# Side-chain changes in a minibinder against a *Thermoanaerobacterium* phosphatase

The target was a protein serine/threonine phosphatase from *Thermoanaerobacterium*.

Target sequence: MLVYALTDTGNVRENNEDSYYISDGKNLNLFIVADGMGGCNGGEVASKYAVETVTKYFFDNYDNCNKDDESIKKFIKDAITTANSFVFNKSFSDLDLTGMGTTLTLLLIENKNYFIGHIGDSRAYLIRDGNLIQITEDHSYVEELVKLGRITQEEARIHPQKNIITRALGIDEEIEVDIFTGNVFKNDVYLLCTDGLTNMLTDDLILKEFKNSENINEACDNLIKLAKQNGGYDNITIVAVKEV

Starting binder sequence: GTIFLRRSKLKYNKFIVREKDSQPPENTIIEFIVPEPDNPADRMTVDEVAEMLAKDFDAEVEVVN

Predicted structure:
Amino acid sequence: MLVYALTDTGNVRENNEDSYYISDGKNLNLFIVADGMGGCNGGEVASKYAVETVTKYFFDNYDNCNKDDESIKKFIKDAITTANSFVFNKSFSDLDLTGMGTTLTLLLIENKNYFIGHIGDSRAYLIRDGNLIQITEDHSYVEELVKLGRITQEEARIHPQKNIITRALGIDEEIEVDIFTGNVFKNDVYLLCTDGLTNMLTDDLILKEFKNSENINEACDNLIKLAKQNGGYDNITIVAVKEV
Amino acid sequence: GTIFLRRSKLKYNKFIVREKDSQPPENTIIEFIVPEPDNPADRMTVDEVAEMLAKDFDAEVEVVN
């Protein structure tokens, strides 16, 4: 398994409020991106605590989890729900943190299967057999407009209100988490990213970079560079995982 | 970009979109959260967001603080 991660503040933002995690590959194949939101450093705090709480939950409890698919799905939901409770309660400890929240998109690989836990508008993609497939569905206003047939996916990508979301971690006591699962095949590439990438680059351009690059490291380096050349308006975070 | 120096901490509003002519809470269609936009010129007031959502979903909108 080959793993590569990059994060960049971008050209415009003063601070990087994204967070990510990659496992060291020993007994856990866990990967996370989080896109923080909130004023006065609240977004940075929210994304960091969400990632740290989820990873701690895995380190403390995953060895005792049954490794059948349904047990893993429940475990991921419980990990994200625990992080939600922690961030939500933390927001009351300091006036600077009021209203803080974050997206979270998690990839776990176990038993030759992938499991994804998802809340917000960060994304997980699968690149397989020369195709790029978005696994997650964005929890966003523009995605709701697409589902209603009011706009196309391309209109959604350039919509001036594409920042409006339907779900985030840390802003309510209760949350709804999406879970996705499927088989892992050799040469699969899993791409976790925050919207700083996908707001700047189309799916076709992202796929093209993976096709034209020698390895996932080069592809990710080029994606960050291209996103910044195309505006770099937001923080940009990428985690790529290749099954070998 | 920077916002104007605000006295208060950032407080986002939640917008509850409800089916018309039905009783709450069973008539909730969806909820929205509005973070700060990348471009400050795209920032909308609470009333502008509520009006946009009411129109786009043909619905009633409740703002929750």
């Amino acid at each position: 398994m080959l793993v590569y991660a990059l994060t960049d503040t971008g050209n415009v933002r003063e601070n990087n409020e994204d967070s990510y995690y990659i496992s060291d590959g020993k007994n856990l194949n866990l990967f996370i991106v989080a896109d923080g939101m909130g004023g006065c450093n609240g977004g940075e705090v929210a994304s960091k605590y969400a990632v740290e709480t989820v990873t701690k939950y895995f380190f403390d409890n995953y060895d005792n989890c049954n490794k059948d698919d349904e047990s893993i799905k429940k475990f991921i939901k419980d990990a994200i729900t625990t992080a939600n409770s922690f961030v939500f309660n933390k927001s009351f400890s300091d006036l600077d943190l009021t209203g803080m929240g974050t997206t979270l998109t998690l990839l776990l690989i176990e038993n030759k299967n992938y499991f994804i836990g998802h809340i917000g508008d960060s994304r997980a993609y699968l690149i397989r057999d020369g195709n790029l497939i978005q696994i997650t569905e964005d929890h966003s206003y523009v995605e709701e407009l697409v589902k209603l047939g009011r706009i196309t996916q391309e209109e959604a990508r350039i919509h001036p209100q594409k920042n409006i979301i339907t779900r985030a971690l840390g802003i309510d006591e209760e949350i709804e988490v999406d879970i996705f699962t499927g088989n892992v095949f050799k040469n699969d590439v899993y791409l976790l990213c925050t919207d700083g990438l996908t707001n700047m680059l189309t799916d076709d351009l992202i796929l093209k970079e993976f096709k034209n690059s020698e390895n996932i490291n080069e592809a990710c380096d080029n994606l960050i560079k291209l996103a910044k050349q195309n505006g770099g308006y937001d923080n940009i975070t990428i985690v790529a995982v290749k099954e070998v | 970009g920077t916002i104007f120096l605000r006295r208060s901490k950032l407080k986002y509003n939640k917008f509850i979109v409800r089916e018309k002519d039905s009783q709450p809470p069973e008539n909730t269609i969806i909820e929205f959260i509005v973070p700060e936009p990348d471009n400050p010129a795209d920032r909308m007031t609470v009333d502008e967001v509520a009006e946009m959502l009411a129109k786009d979903f043909d619905a009633e909108v409740e703002v929750v603080n």

Every structure and every effect on binding described here was computed, not measured in an experiment.

## Ile30→His and Phe32→Tyr

Both changes fell on the binder's third strand. Ile30 lay against the target's Glu144 and Thr166, while Phe32 touched those two residues as well as the target's Tyr141 and Ile164.

Taken as a pair, the changes appeared to disfavor predicted binding, so the starting design remained the baseline. The variant could not be placed reliably on the target. Adding polar groups to two nonpolar packing residues may have been costly, but neither change could be blamed individually.

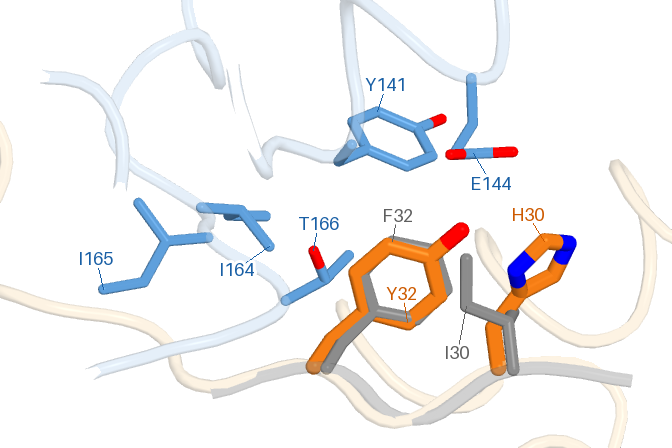
Ile30→His and Phe32→Tyr, with old side chains in gray, new ones in orange, and the target's Tyr141, Glu144, Ile164 and Thr166 in blue. The close-ups each come from a single predicted structure, whose polar contacts are dashed; the description keeps to bonds found in a majority of the models.

## Leu10→Ile

Leu10, in a binder loop, rested on the target's Gly39. The predicted outcome for Leu10→Ile was essentially no change in affinity, and leucine stayed.

Ile10 made no consistent contact with the target, suggesting that the touch on Gly39 had contributed little.

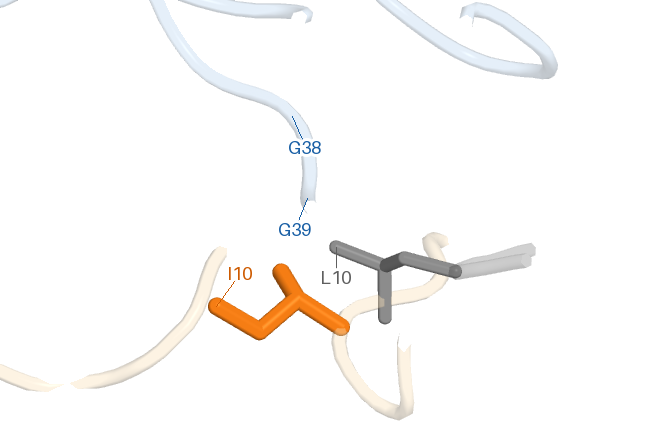
Leu10→Ile beside the target's Gly38 and Gly39.

## Pro35→Gln and Met44→Asn

The binder's Pro35 sat against the target's Asn163 and Ile165, with its backbone hydrogen-bonded to Asn163. Met44, also a binder loop residue, leaned on the target's Gln161.

With both changes present, the binder's hold was predicted to loosen, and neither was kept. No dependable bound structure emerged. Proline restrains a backbone and methionine offers a long nonpolar surface, so losing either property could have mattered.

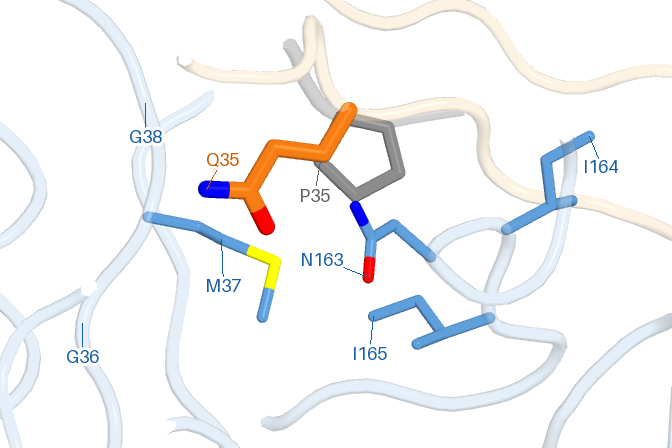
Pro35→Gln near the target's Asn163, Ile164 and Ile165.

## Phe32→Leu and Met44→Ile

This variant altered the binder's Phe32, nestled among the target's Tyr141, Glu144, Ile164 and Thr166, and its Met44, which met the target's Gln161.

The pair was likely a setback, and the baseline stood. The modelled complex was too uncertain to reveal new contacts. Both replacements were hydrophobic, which suggested that shape or reach also mattered at one or both positions.

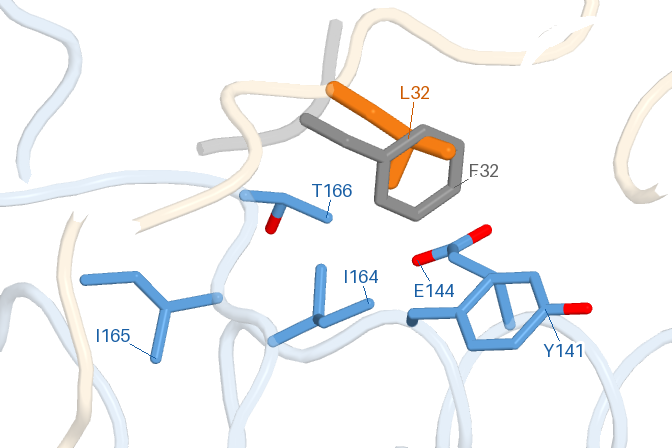
Phe32→Leu among the target's Tyr141, Glu144, Ile164 and Thr166.

## Pro37→Ala

Pro37, in a binder loop, only grazed the target's Asn163. Given alanine there, the binder was expected to bind no differently, so proline was retained.

Ala37 grazed the same residue, and the binder's Tyr12 gained a hydrogen bond to the backbone of the target's Gly99 without evident benefit. The rigidity of this particular proline seemed dispensable.

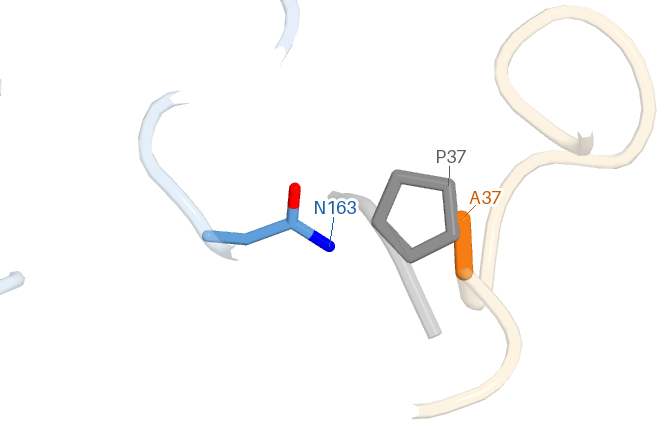
Pro37→Ala next to the target's Asn163.

## Lys11→His and Glu31→Thr

The binder's loop residue Lys11 had no regular partner on the target. Its Glu31, on the third strand, held a negative charge close to the target's negatively charged Asp172.

The variant probably bound better, according to the prediction, and both changes entered the baseline. His11 still had no regular partner, Thr31 brushed the target's Ile165 and Thr166, and the binder's Phe32 lost contact with the target's Glu144. Relief of charge repulsion was a plausible explanation, although Glu31→Thr was never tested alone.

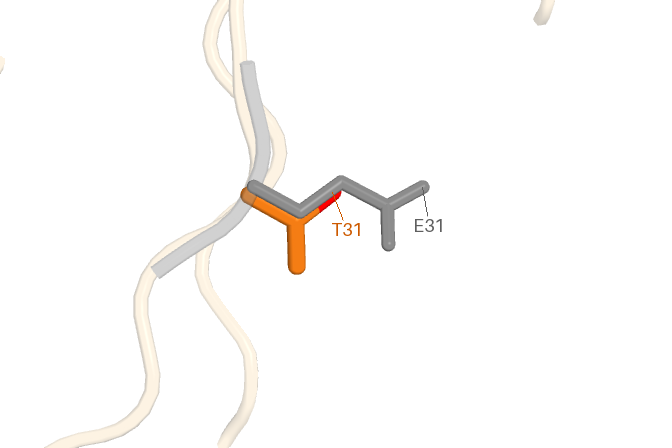
Glu31→Thr, with no target residue near enough to be drawn.

## Tyr12→His

In the new baseline, the binder's loop residue Tyr12 lay against the target's Gly99. Taken on its own, Tyr12→His appeared to favor predicted binding strongly, and it was carried forward.

His12 itself only skimmed the target's Thr98, but the binder shifted position. Its His11 now hydrogen-bonded to the backbone of the target's Ile171, its Ile30 reached the target's Tyr141, and its Met52 met the target's Ile164. In exchange, the binder's Asp56 lost a backbone hydrogen bond to the target's Arg150, and its Phe57 left the target's Glu144. The smaller ring may have let the binder settle into a better overall fit.

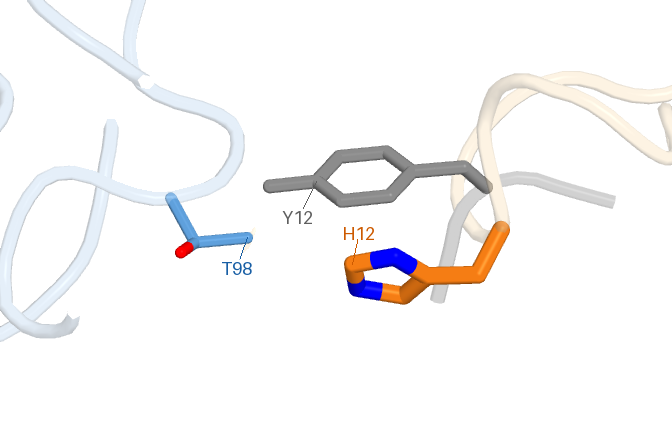
Tyr12→His near the target's Thr98, with the old binder superimposed on the new pose.

## Glu26→Ala and Asn39→Asp

Neither of these binder loop residues made lasting contact with the target. The predicted outcome for the pair was about the same affinity, and the baseline was unchanged.

Ala26 and Asp39 also stayed out of contact. One negative charge had been removed and another added, which may have left little for the target to sense.

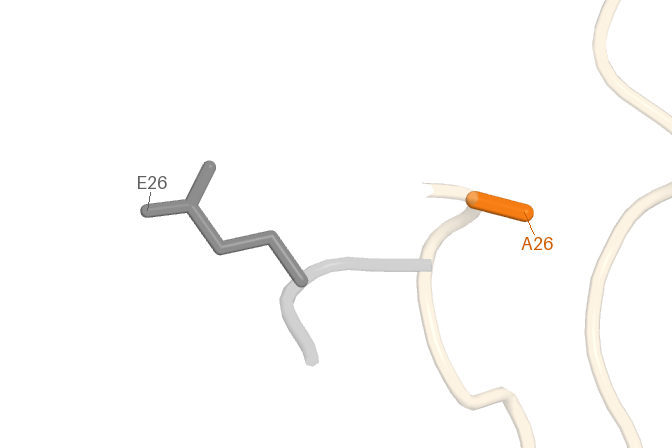
Glu26→Ala, with the old binder overlaid on the new pose and no target residue close enough to show.

## Phe32→Tyr and Asp56→Glu

The binder's Phe32 now touched the target's Tyr141, Ile164 and Thr166. Asp56, on the binder's helix, fitted against the target's Tyr141, Leu145 and His159, hydrogen-bonding to Tyr141 and His159.

With these changes present, the binder's hold was expected to loosen greatly, and both were discarded. Tyr32 kept the same neighbors, but Glu56 lost the hydrogen bond to Tyr141 while retaining the one to His159. The binder's Ile30 came away from the target's Tyr141, Glu144 and Thr166, although its Glu36 gained contact with the target's Gly38. Both replacements were slightly larger, and either could have crowded the region around Tyr141.

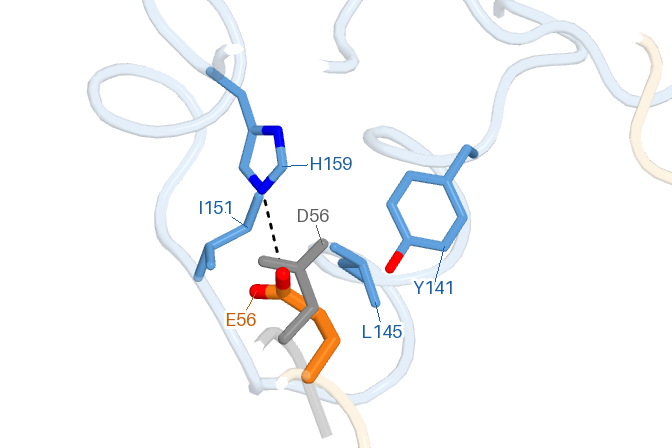
Asp56→Glu among the target's Tyr141, Leu145, Ile151 and His159.

## Lys14→Tyr and Phe32→Val

Lys14, on the binder's second strand, formed a salt bridge with the target's Asp172. The binder's Phe32 spanned the target's Tyr141, Ile164 and Thr166.

This combination was likely a setback and was not adopted. Tyr14 hydrogen-bonded to Asp172 and lay against the target's Ile171, while Val32 reached only Ile164. The binder's Thr31 gained a hydrogen bond to the backbone of the target's Thr166, and its Glu36 met the target's Gly38. These additions apparently could not offset losing the charge pair, the broad ring at position 32, or both.

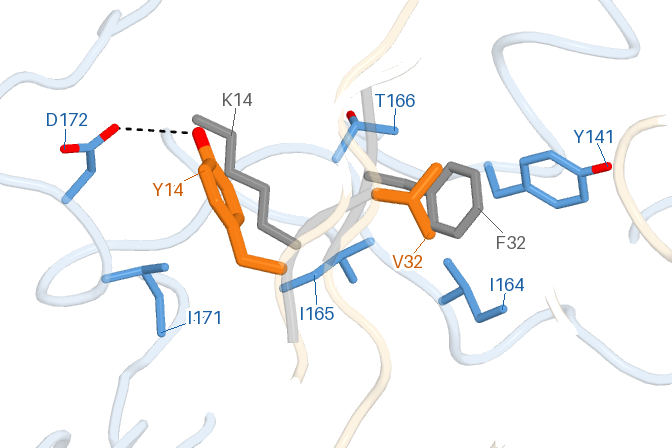
Lys14→Tyr and Phe32→Val with the target's Tyr141, Ile164, Thr166, Ile171 and Asp172.

## Asp38→Gly

The binder's loop residue Asp38 had paired with the target's Arg13 in the starting design but had no consistent contact in this baseline. Given glycine there, the binder was predicted to bind much as before, and aspartate stayed.

Gly38 made no consistent contact either, so removing the side chain probably sacrificed little.

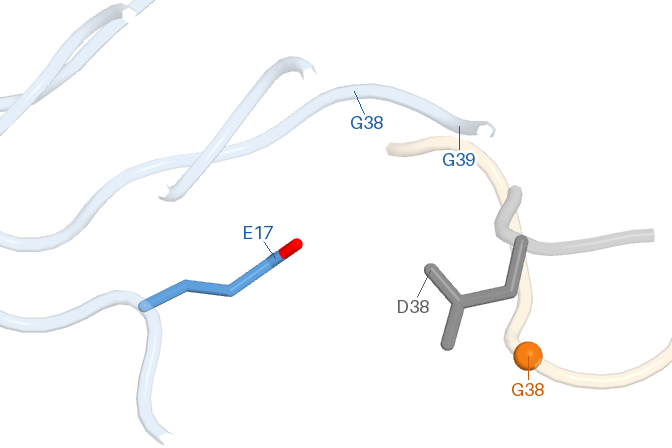
Asp38→Gly near the target's Glu17, Gly38 and Gly39.

## His11→Arg and His12→Tyr

The binder's His11 rested on the target's Ile171 and hydrogen-bonded to its backbone. His12, next along the binder loop, lightly touched the target's Thr98.

By prediction, this variant probably bound far worse, and both histidines were retained. Arg11 merely brushed Thr98, while Tyr12 lay against the target's Gly99 and Ile171. The binder shifted, regaining its earlier contacts with the target's Arg150 and Glu144. However, its Ile30 lost the target's Tyr141, its Pro35 and Met52 lost the target's Ile164, and its Asp38 approached the like-charged target residue Asp234. Much of this reversed the effects of Tyr12→His, supporting the idea that position 12 governed the binder's seating, though Arg11 may have contributed.

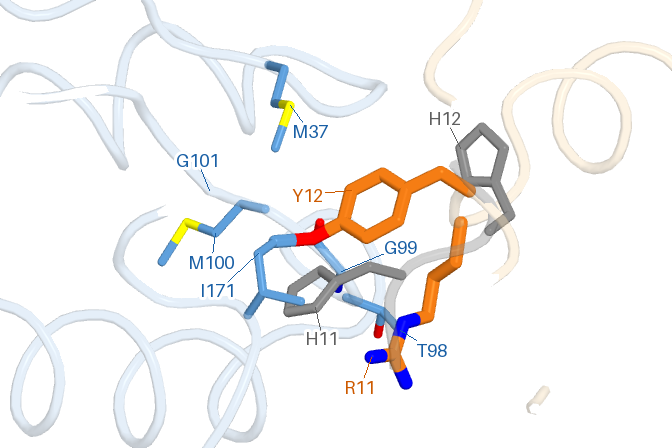
His11→Arg and His12→Tyr near the target's Thr98, Gly99 and Ile171, with the old binder laid over the new pose.

## Asn13→Glu and Lys14→Ile

The binder's loop residue Asn13 just reached the target's Gly99, and its Lys14 made the salt bridge with the target's Asp172.

Taken together, the changes appeared to disfavor predicted binding strongly, and neither was kept. Glu13 found no regular partner, and Ile14 only grazed the target's Ile171. The binder also lost the hydrogen bonds from its His11 and Asp56 to the target's Ile171 and His159, respectively, and its Ile30 left the target's Tyr141. Losing the salt bridge may have unsettled the wider interface, since isoleucine, unlike tyrosine, could not even hydrogen-bond to Asp172. The added negative charge could also have hurt.

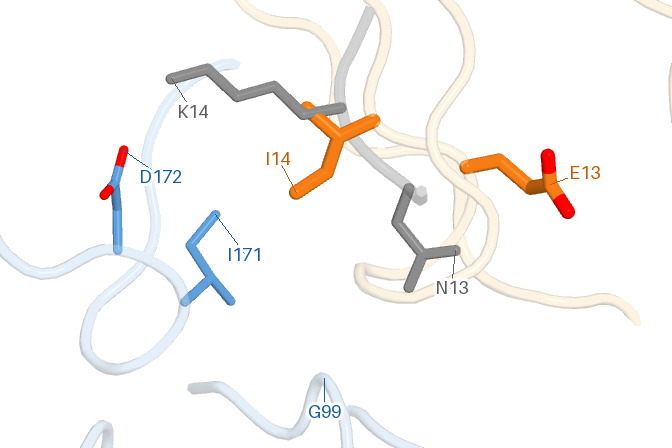
Asn13→Glu and Lys14→Ile beside the target's Gly99, Ile171 and Asp172.

## Asp38→Leu

The binder's Asp38 still lacked a stable partner in the baseline. The predicted outcome for Asp38→Leu was no appreciable change in affinity, and it was not carried forward.

Leu38 leaned on the target's Arg13. With aspartate, glycine and leucine faring alike, this loop position seemed to contribute little.

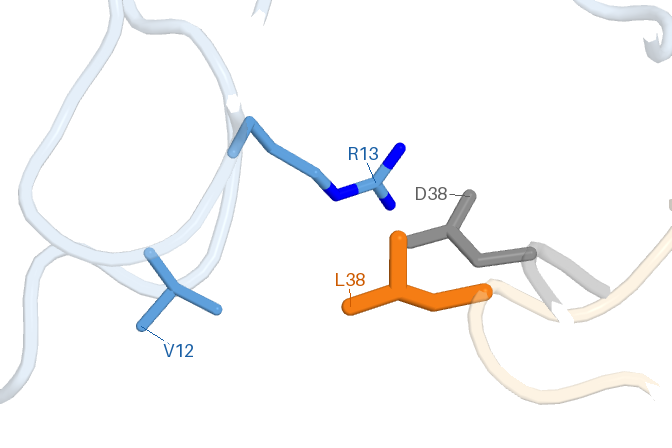
Asp38→Leu by the target's Val12 and Arg13, with the old binder superimposed on the new pose.

## Phe32→Arg

This change replaced the binder ring that lay against the target's Tyr141, Ile164 and Thr166. With arginine present, the binder's hold was predicted to loosen sharply, so phenylalanine remained.

No trustworthy bound arrangement was found. Burying a flexible, charged side chain against a largely nonpolar patch was probably costly. This was the only variant to change position 32 alone, making it the clearest evidence of that position's importance.

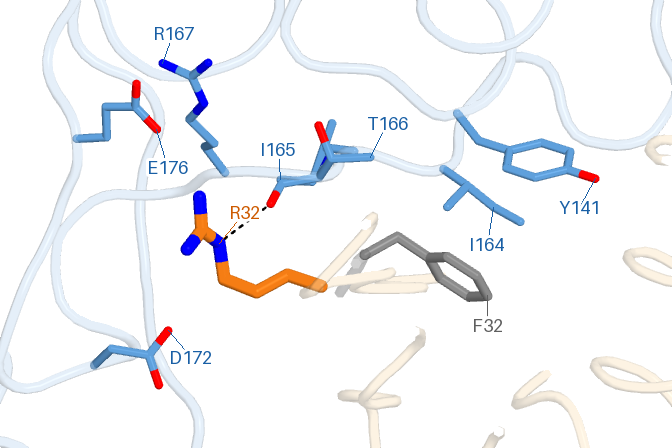
Phe32→Arg with the target's Tyr141, Ile164, Thr166 and Arg167.

## Arg18→Thr and Glu26→Ala

Neither Arg18, on the binder's second strand, nor its loop residue Glu26 touched the target consistently. The pair was likely an improvement, and the variant became the baseline.

Thr18 and Ala26 also lacked steady contacts, although the binder's Asp56 regained its backbone hydrogen bond to the target's Arg150. Contacts at the changed positions did not explain the gain. Glu26→Ala had earlier been part of a neutral pair, but neither change was tested alone.

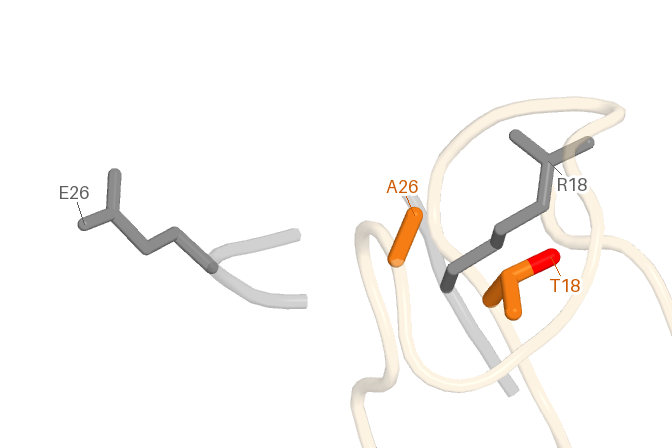
Arg18→Thr and Glu26→Ala, with no target residue near enough to appear.

## The resulting design

The best design carried Lys11→His, Tyr12→His, Arg18→Thr, Glu26→Ala and Glu31→Thr. It was predicted to bind far better than the starting design, and its interface was modelled with confidence.

Final binder sequence: GTIFLRRSKLHHNKFIVTEKDSQPPANTIITFIVPEPDNPADRMTVDEVAEMLAKDFDAEVEVVN

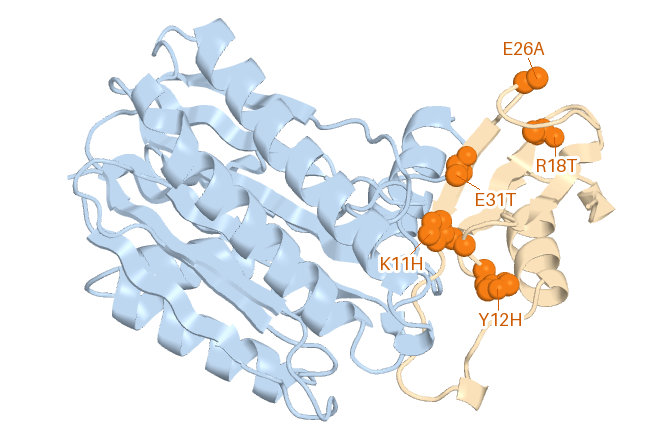
The whole final complex, with the target in pale blue, the binder in pale orange and side chains that differ from the start as orange spheres.

## What this target wanted from a binder

The predictions favored nonpolar side chains along the binder's third strand and the loop after it. The binder's Ile30 and Phe32 covered the target's Tyr141 and Thr166, while its Phe32, Val34 and Pro35 met the target's Ile164. Every variant that replaced Phe32 fared worse, though only arginine was tried alone. The binder's Ile33, never varied, made a backbone-to-backbone hydrogen bond with the target's Ile165 and touched the target's Arg167 and Ile171.

On the binder's helix, the favored design set the hydrophobic Met52, Leu53 and Phe57 against the target's Tyr141, Leu145 and Leu148, with the short Asp56 hydrogen-bonding to the target's Tyr141 and His159. Elsewhere on the binder, the predictions favored a positive Lys14 opposite the target's Asp172, an uncharged Thr31, and His11 bonded to the backbone of the target's Ile171. Histidine in place of tyrosine at binder position 12 gave the only gain traced to a single change.

The predictions argued most directly against arginine at binder position 32 and tyrosine at 12. Paired changes also cautioned against an acid at 31, removing Lys14, lengthening Asp56, or putting polar residues at 30, 35 and 44. Binder positions 10, 37 and 38 tolerated the replacements tried but offered no predicted gain.